# A nanobody interface with a Mycobacteroides NlpC/P60 protein

The starting design is a nanobody that lays its three binding loops, CDR1 to CDR3, across loops and helices of an NlpC/P60 domain-containing protein from Mycobacteroides. All structures and binding effects here are computational predictions, with no experimental measurement behind them.

Target sequence (possibly one domain of the protein): MAAVGSVGGGGGGGGPLSGDLQSRLDQFVSQTAGKVEYAWGGGHDPNRPGMSQGVHDYGVADSFGDYKKQGVDCSGFTRWAYSAVTGNDVLGASTSQSQYSSGSSVSAPRSMDLAFPPSAFSGNGGPHHVQLYVGNGMIAEAPESGQTVRVRPVTPGTVFRRFLSEAA

Starting nanobody: EVQLVESGGGVVQPGGSLRLSCVASRIDLSEFTMAWYRQTPGNQRDWLATIMTTGSTKYADSVKGRFTVSRDNAKNTVYLQMNSLRPEDTALYYCRDHRGYYWGQGTLVTVSS

The two are predicted to dock like this:
Amino acid sequence: MAAVGSVGGGGGGGGPLSGDLQSRLDQFVSQTAGKVEYAWGGGHDPNRPGMSQGVHDYGVADSFGDYKKQGVDCSGFTRWAYSAVTGNDVLGASTSQSQYSSGSSVSAPRSMDLAFPPSAFSGNGGPHHVQLYVGNGMIAEAPESGQTVRVRPVTPGTVFRRFLSEAA
Amino acid sequence: EVQLVESGGGVVQPGGSLRLSCVASRIDLSEFTMAWYRQTPGNQRDWLATIMTTGSTKYADSVKGRFTVSRDNAKNTVYLQMNSLRPEDTALYYCRDHRGYYWGQGTLVTVSS
Repeated sequence: MAAVGSVGGGGGGGGPLSGDLQSRLDQFVSQTAGKVEYAWGGGHDPNRPGMSQGVHDYGVADSFGDYKKQGVDCSGFTRWAYSAVTGNDVLGASTSQSQYSSGSSVSAPRSMDLAFPPSAFSGNGGPHHVQLYVGNGMIAEAPESGQTVRVRPVTPGTVFRRFLSEAA
Repeated sequence: EVQLVESGGGVVQPGGSLRLSCVASRIDLSEFTMAWYRQTPGNQRDWLATIMTTGSTKYADSVKGRFTVSRDNAKNTVYLQMNSLRPEDTALYYCRDHRGYYWGQGTLVTVSS
């Protein structure tokens, strides 16, 4: 039963974090979803996680004014979540590709695992998007310019990477 | 591999119209913000138009009112309708996923009298 890849009653893998960590994750999600804007390049200040001013892309993101916003991009959001929930800047100023390659592969998701939907692999190289698994089949993400952080169901085919040691 | 294939370019007189198509393989374009760019010889590619997953659109000032971006999810295709074409619109036109790092070969539009 430990090999079962879905969250289920009495089952196995993919269960929640410790109650304390899960509560901090829930609080982080409630404080950011619908409130924090996506900003291209946001969340990559080398000295601290969290919202930062976006940068120019000379295209789509500029048309939404991302370079004038305080916000996060996809990997800046996951970095911020780890810092807010654990108290440590576990992921650092890293890309979705680096986050994908650095984490441990897991078959069943647990809260705080990084999630990489099939659509994130829309080219050569590593994934161009990353989400945060938040429990109960749901992810939180900074999705794209013009939107805020949001919560959505896990897309079928999503793969996961784990960065936290098991905390009972 | 993901492939983005632009088509619909050609030669047209000033004031004419063309519709460009962008068809993808191996990805569902409805899941992506898509954009059109163009490039003239010796210059960087310029952003022209964006269509978001929500259907919202944005345009560069140089094409606003003349170009319309749209999508047809049943055909996995994004379009650029270009009206009131000018000689300055002569360029190689590309579509692209906003998050992607890949360009297609483009489709050539020539506007000449």

Residues are numbered sequentially along each chain, without an antibody numbering scheme. The nanobody's CDR1 rests on target Ser119 and Ser122 and hydrogen-bonds to Glu144. CDR2 and framework Trp47 cover the target around Val60, Ser63 and Phe64, while CDR3 reaches target Trp40, His128 and Pro143.

Each mutant is made from, and compared with, the best design so far, called the template. Substitutions are always in the nanobody.

## CDR3 and the neighbouring loops

The first mutant changes aspartate 97 to leucine and histidine 98 to lysine. Asp97 hydrogen-bonds to target Ser122, and His98 lies against target Trp40, Val60 and Ala61. The pair is predicted to be severely damaging. No reliable pose emerges, so the new contacts are unknown. Losing a hydrogen-bond acceptor or putting a charge beside nonpolar groups could each contribute.

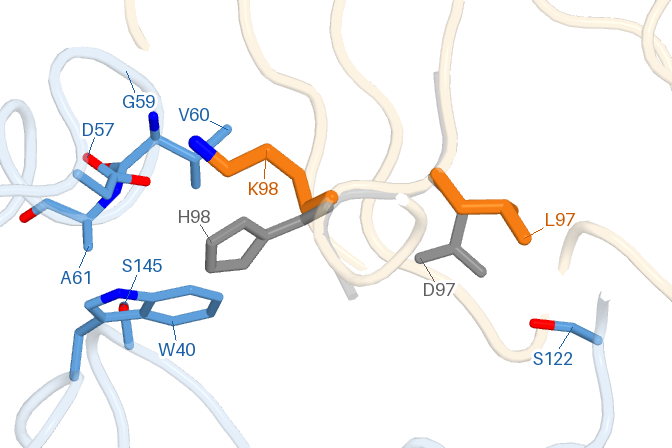
Aspartate 97 to leucine and histidine 98 to lysine, overlaid on the template's pose near target Trp40, Val60 and Ser122, with old side chains gray, new ones orange and target residues blue. In every panel, a dashed line is a polar contact in that particular model; the text goes by what most predictions agree on, which may be fewer bonds.

Methionine 52 to leucine is paired with tyrosine 101 to methionine. The original residues touch target Phe64 and His128, respectively. This mutant is less likely to bind, by the model. Its placement is also uncertain, leaving no contacts to explain the decline.

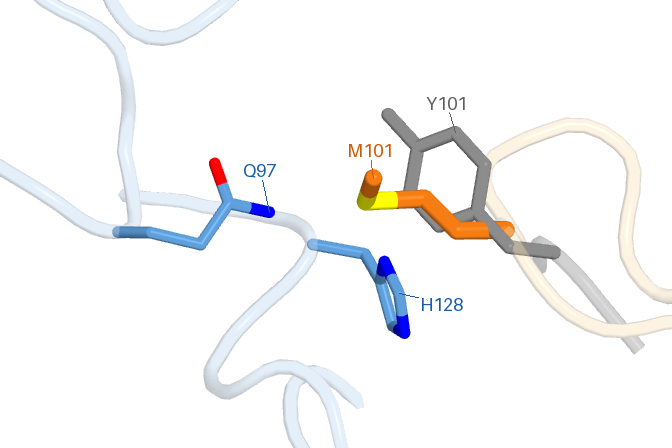
Tyrosine 101 to methionine, with target Gln97 and His128.

Another mutant combines phenylalanine 32 to isoleucine, at a contact with target Ser119, and tyrosine 101 to phenylalanine, at the His128 contact. It is predicted to bind far better and becomes the template. Ile32 only grazes the target, while Phe101 settles against target Gln97. Nanobody Asp97 gains a hydrogen bond to target His128, and Arg99 gains packing against Trp40 and His128. Removing the hydroxyl may let CDR3 seat more closely, although the smaller residue at 32 could matter too.

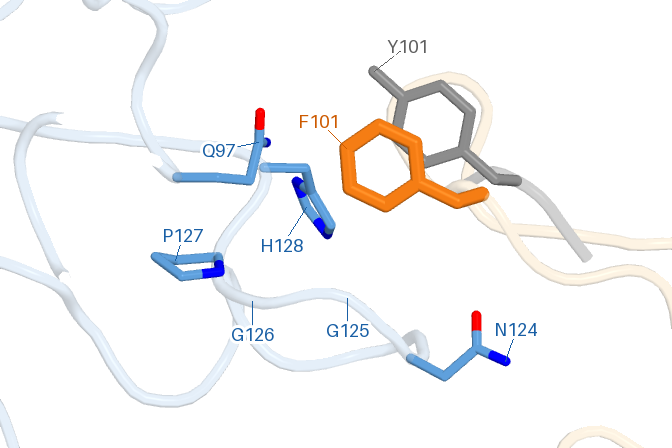
Tyrosine 101 to phenylalanine, with target Gln97 and the loop from Asn124 to His128.

## CDR2 and the CDR1 edge

Threonine 50 to valine alters a residue lying against target Val60. The substitution is predicted to be advantageous and is carried forward. Val50 keeps that contact, nanobody Trp47 and Met52 join it, and Met52 also reaches target Ser145, though Ile27 leaves target Ser122. Valine has nearly threonine's shape, with a methyl in place of the hydroxyl, so it probably completes a nonpolar cluster without adding bulk.

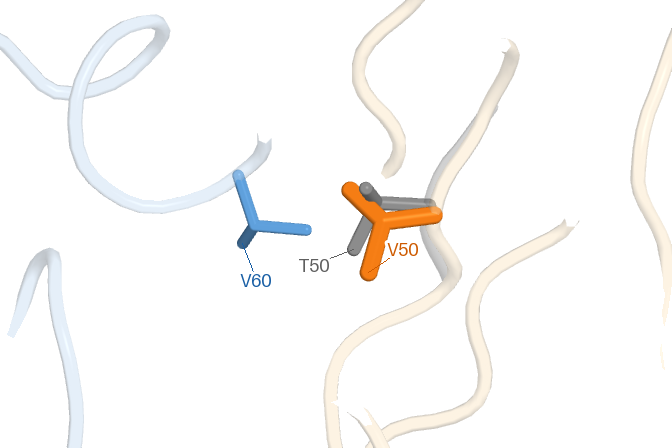
Threonine 50 to valine, beside target Val60.

Threonine 53 to phenylalanine comes with phenylalanine 101 to glycine. Thr53 hydrogen-bonds to target Glu144 through side chain and backbone, and Phe101 contacts target Gln97 and His128. By the model, binding becomes much less likely. Phe53 touches Glu144 without those bonds, and Gly101 makes only glancing contact. The loss could reflect the unpartnered carboxylate, the missing ring, or both.

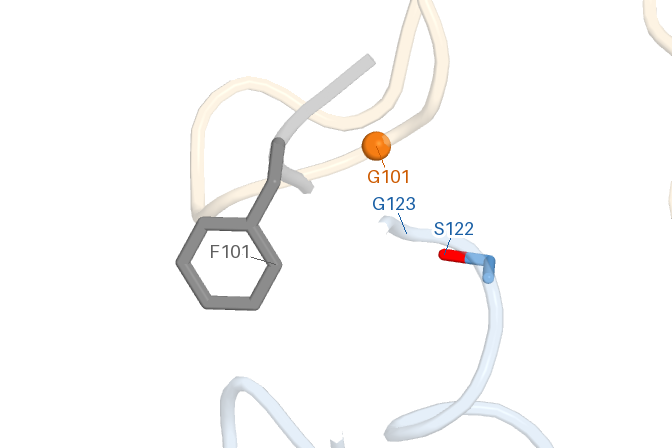
Phenylalanine 101 to glycine near target Ser122 and Gly123, with the template overlaid on the mutant's pose.

Isoleucine 27 to arginine changes a residue now resting on target Ser119, while threonine 53 to glycine changes the Glu144 partner. Much worse binding is predicted. Arg27 hydrogen-bonds to the Ser119 backbone and touches Ser122, but Gly53 has no lasting contact, and Met52 leaves target Val60 and Ser145. Both mutants at 53 lose bonds to Glu144, which suggests a shared cause without isolating it.

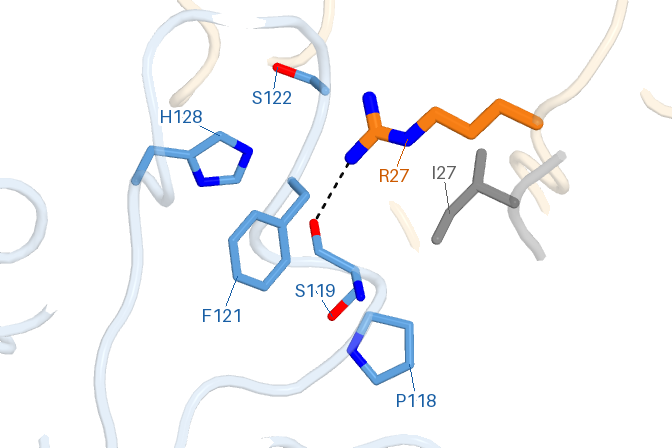
Isoleucine 27 to arginine, with target Pro118, Ser119, Phe121 and Ser122.

The next mutant carries isoleucine 27 to lysine, again at target Ser119, and lysine 58 to glutamine, where the side chain spans target Ser63 and Phe64. It is predicted to bind worse. Lys27 hydrogen-bonds to the backbone of target Pro118 and Phe121, and Gln58 retains both contacts, but Met52 again loses Val60 and Ser145. New bonds at the edge may be worth little when they compete with water and packing elsewhere loosens.

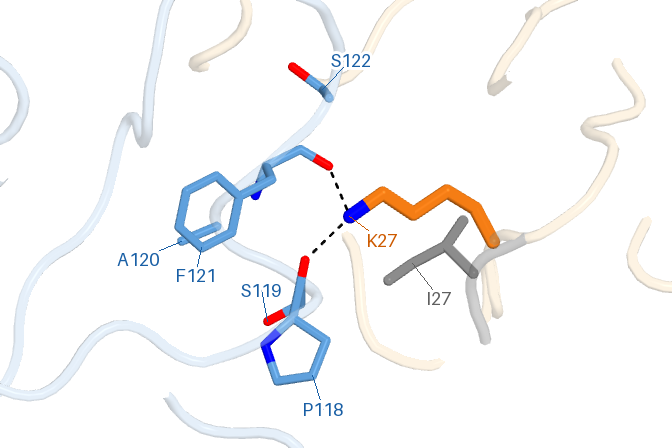
Isoleucine 27 to lysine, beside target residues Pro118 to Ser122.

## Around target Trp40, His128 and Val60

Arginine 99 to phenylalanine is combined with phenylalanine 101 to leucine. Arg99 lies against target Trp40, His128 and His129, hydrogen-bonding to His129 and the Pro143 backbone, while Phe101 meets target Gln97 and His128. The model makes this mutant less likely to bind. Phe99 preserves packing on Trp40 and His128 but cannot donate hydrogen bonds, and Leu101 only brushes target Gly123. Nonpolar contact seems an incomplete replacement for arginine, though the smaller residue at 101 may contribute.

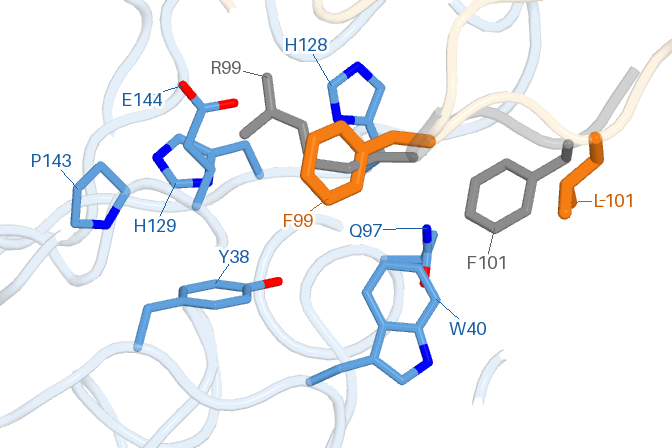
Arginine 99 to phenylalanine and phenylalanine 101 to leucine, with target Trp40, Gln97, His128, His129 and Pro143.

Valine 50 to leucine enlarges the partner of target Val60, and glycine 100 to histidine adds a side chain where the nanobody skims target His128. The combination is predicted to be highly damaging. The model finds no dependable pose. Crowding at either site is plausible, as is the loss of glycine's flexibility, but there are no contacts to decide among them.

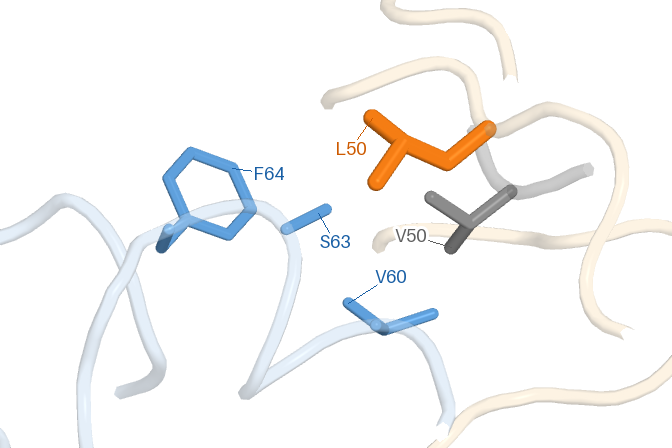
Valine 50 to leucine, with target Val60, Ser63 and Phe64.

Threonine 54 to isoleucine, at a contact with target Gln147, accompanies arginine 99 to asparagine, in the site between target Trp40 and Pro143. This mutant is predicted to bind far worse. Ile54 still touches Gln147, whereas Asn99 keeps only His128, and neighbouring His98 and Phe101 lose contacts too. Asparagine is polar but probably too short to reach arginine's partners.

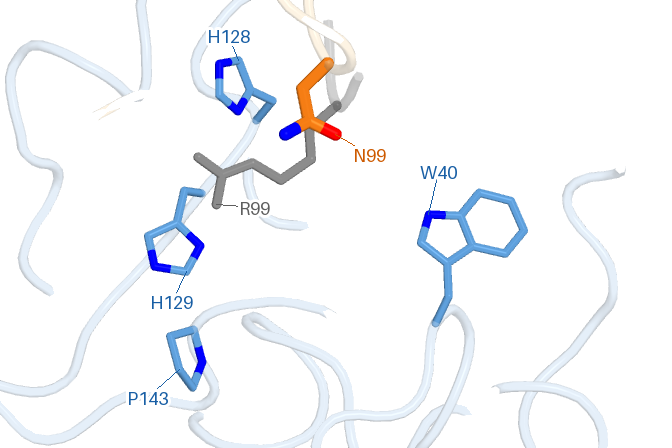
Arginine 99 to asparagine, with target Trp40, His128, His129 and Pro143.

## The target's Glu144 loop and Phe64 helix

Threonine 33 to serine changes a hydrogen-bond partner of target Glu144, and threonine 54 to tyrosine changes the residue on target Gln147. The pair is predicted to be advantageous, and both substitutions enter the template. Ser33 keeps its bond. Tyr54 spreads over target Glu144, Gly146 and Gln147 and hydrogen-bonds to the Ser145 backbone. This wider coverage may outweigh two lost bonds, from the Thr53 backbone to Glu144 and from Asp97 to His128, although neither substitution is tested alone.

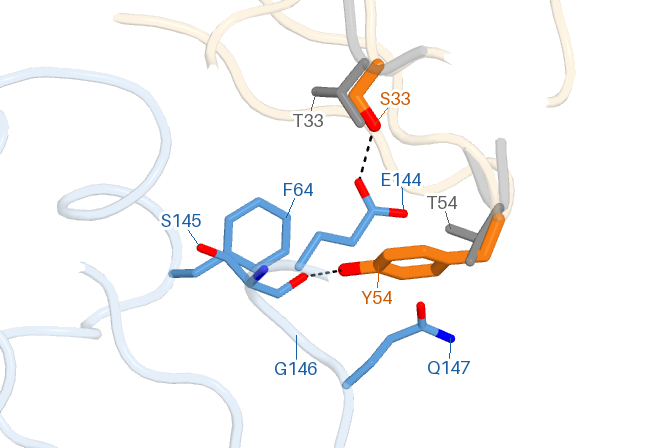
Threonine 54 to tyrosine and threonine 33 to serine, with target Phe64 and the loop from Glu144 to Gln147.

Lysine 58 to tyrosine replaces the side chain spanning target Ser63 and Phe64. Predicted binding is far worse. Tyr58 keeps only Phe64, and nanobody Met52, Tyr54 and His98 lose target Ser145, Gly146 and Trp40, respectively. A rigid ring may fit this helix less well than a flexible chain and shift the whole nanobody.

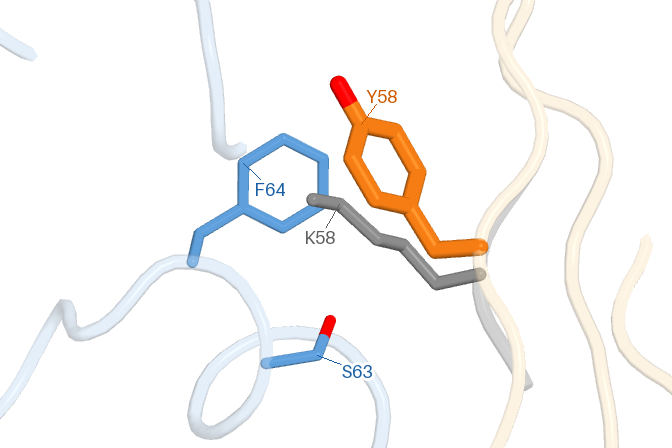
Lysine 58 to tyrosine, with target Ser63 and Phe64.

Lysine 58 to phenylalanine, at the same helix, is joined by isoleucine 27 to threonine, at target Ser119. The mutant is much less likely to bind, by the model. Thr27 hardly reaches Ser119, although nanobody Val2 and Glu31 gain contacts nearby. Like tyrosine, Phe58 misses Ser63, and the contacts with target Ser145 and Gly146 disappear. The repeated pattern points to the ring rather than tyrosine's hydroxyl.

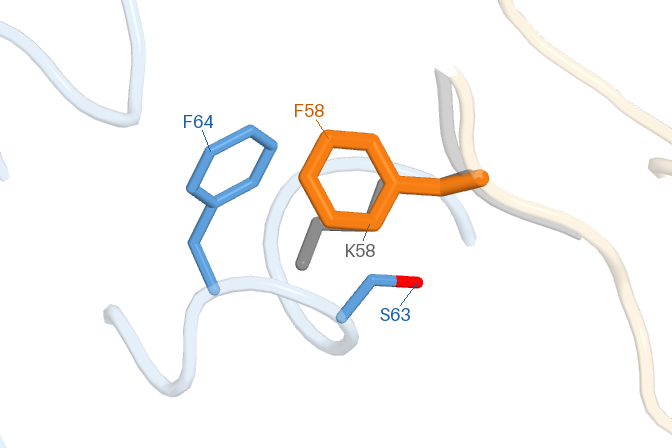
Lysine 58 to phenylalanine, with target Ser63 and Phe64.

## The target's His128 loop

Glutamate 31 to leucine alters a marginal contact with target Ser119. It comes with phenylalanine 101 to leucine, where the ring now touches target Gln97, Asn124 and His128. The pair is predicted to be tolerated, with essentially no change, and the template stays as it is. Leu31 remains peripheral, Leu101 moves to target Gly125, and Asp97 regains its bond to His128. Such adjustments may compensate for the ring, which appears dispensable in this setting.

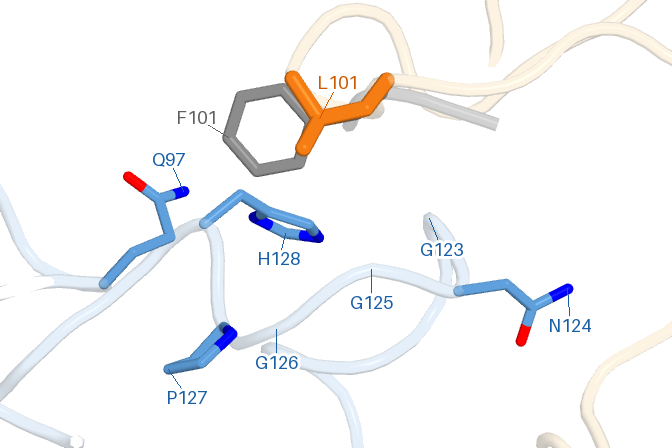
Phenylalanine 101 to leucine, with target Gln97 and the loop from Gly123 to His128.

Arginine 99 to leucine changes the residue that lies against target Trp40 and His128 and hydrogen-bonds to the Pro143 backbone. It is predicted to bind worse. Leu99 preserves the packing but loses the bond, while His98 leaves target Trp40 and Phe101 leaves Gln97 and His128. Together with the phenylalanine and asparagine mutants, this suggests that position 99 needs both reach and a hydrogen-bond donor.

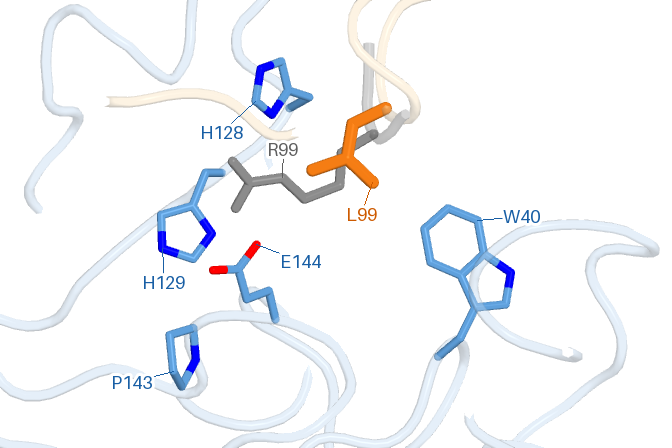
Arginine 99 to leucine, with target Trp40, His128, His129, Pro143 and Glu144.

## What the predictions favor

The best design carries phenylalanine 32 to isoleucine, threonine 33 to serine, threonine 50 to valine, threonine 54 to tyrosine and tyrosine 101 to phenylalanine. It is predicted to bind far better than the starting design, with a confidently modelled interface.

Final nanobody: EVQLVESGGGVVQPGGSLRLSCVASRIDLSEISMAWYRQTPGNQRDWLAVIMTYGSTKYADSVKGRFTVSRDNAKNTVYLQMNSLRPEDTALYYCRDHRGFYWGQGTLVTVSS

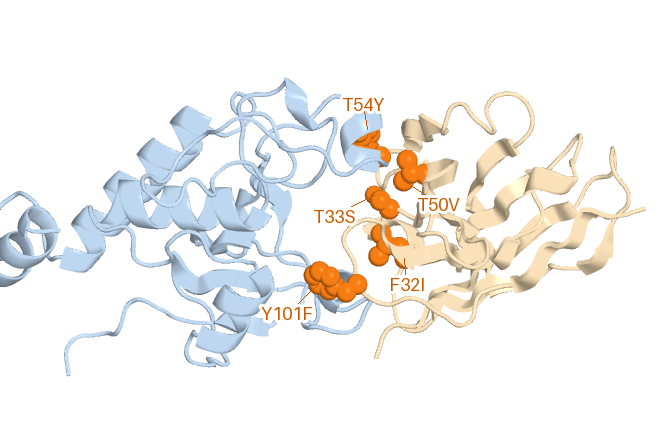
The final complex, with the target pale blue, the nanobody pale orange and side chains that differ from the start as orange spheres.

Against target Val60, the predictions favor a compact nonpolar residue at nanobody position 50, flanked by Trp47 and Met52. At target Glu144 they favor small hydroxyl side chains at 33 and 53, with tyrosine at 54 covering the adjoining loop. Arginine at 99 supplies both packing on target Trp40 and His128 and a bond to the Pro143 backbone. Flexible lysine suits 58, across target Ser63 and Phe64, and a nonpolar residue suits 101, either phenylalanine or, in one setting, leucine.

The clearest things to avoid, each supported by a single substitution, are an aromatic ring at 58 and a nonpolar replacement for Arg99. Paired substitutions give weaker warnings against removing the hydroxyl at 53, placing a positive charge at 27, replacing Asp97 and His98, or enlarging positions 50 and 100.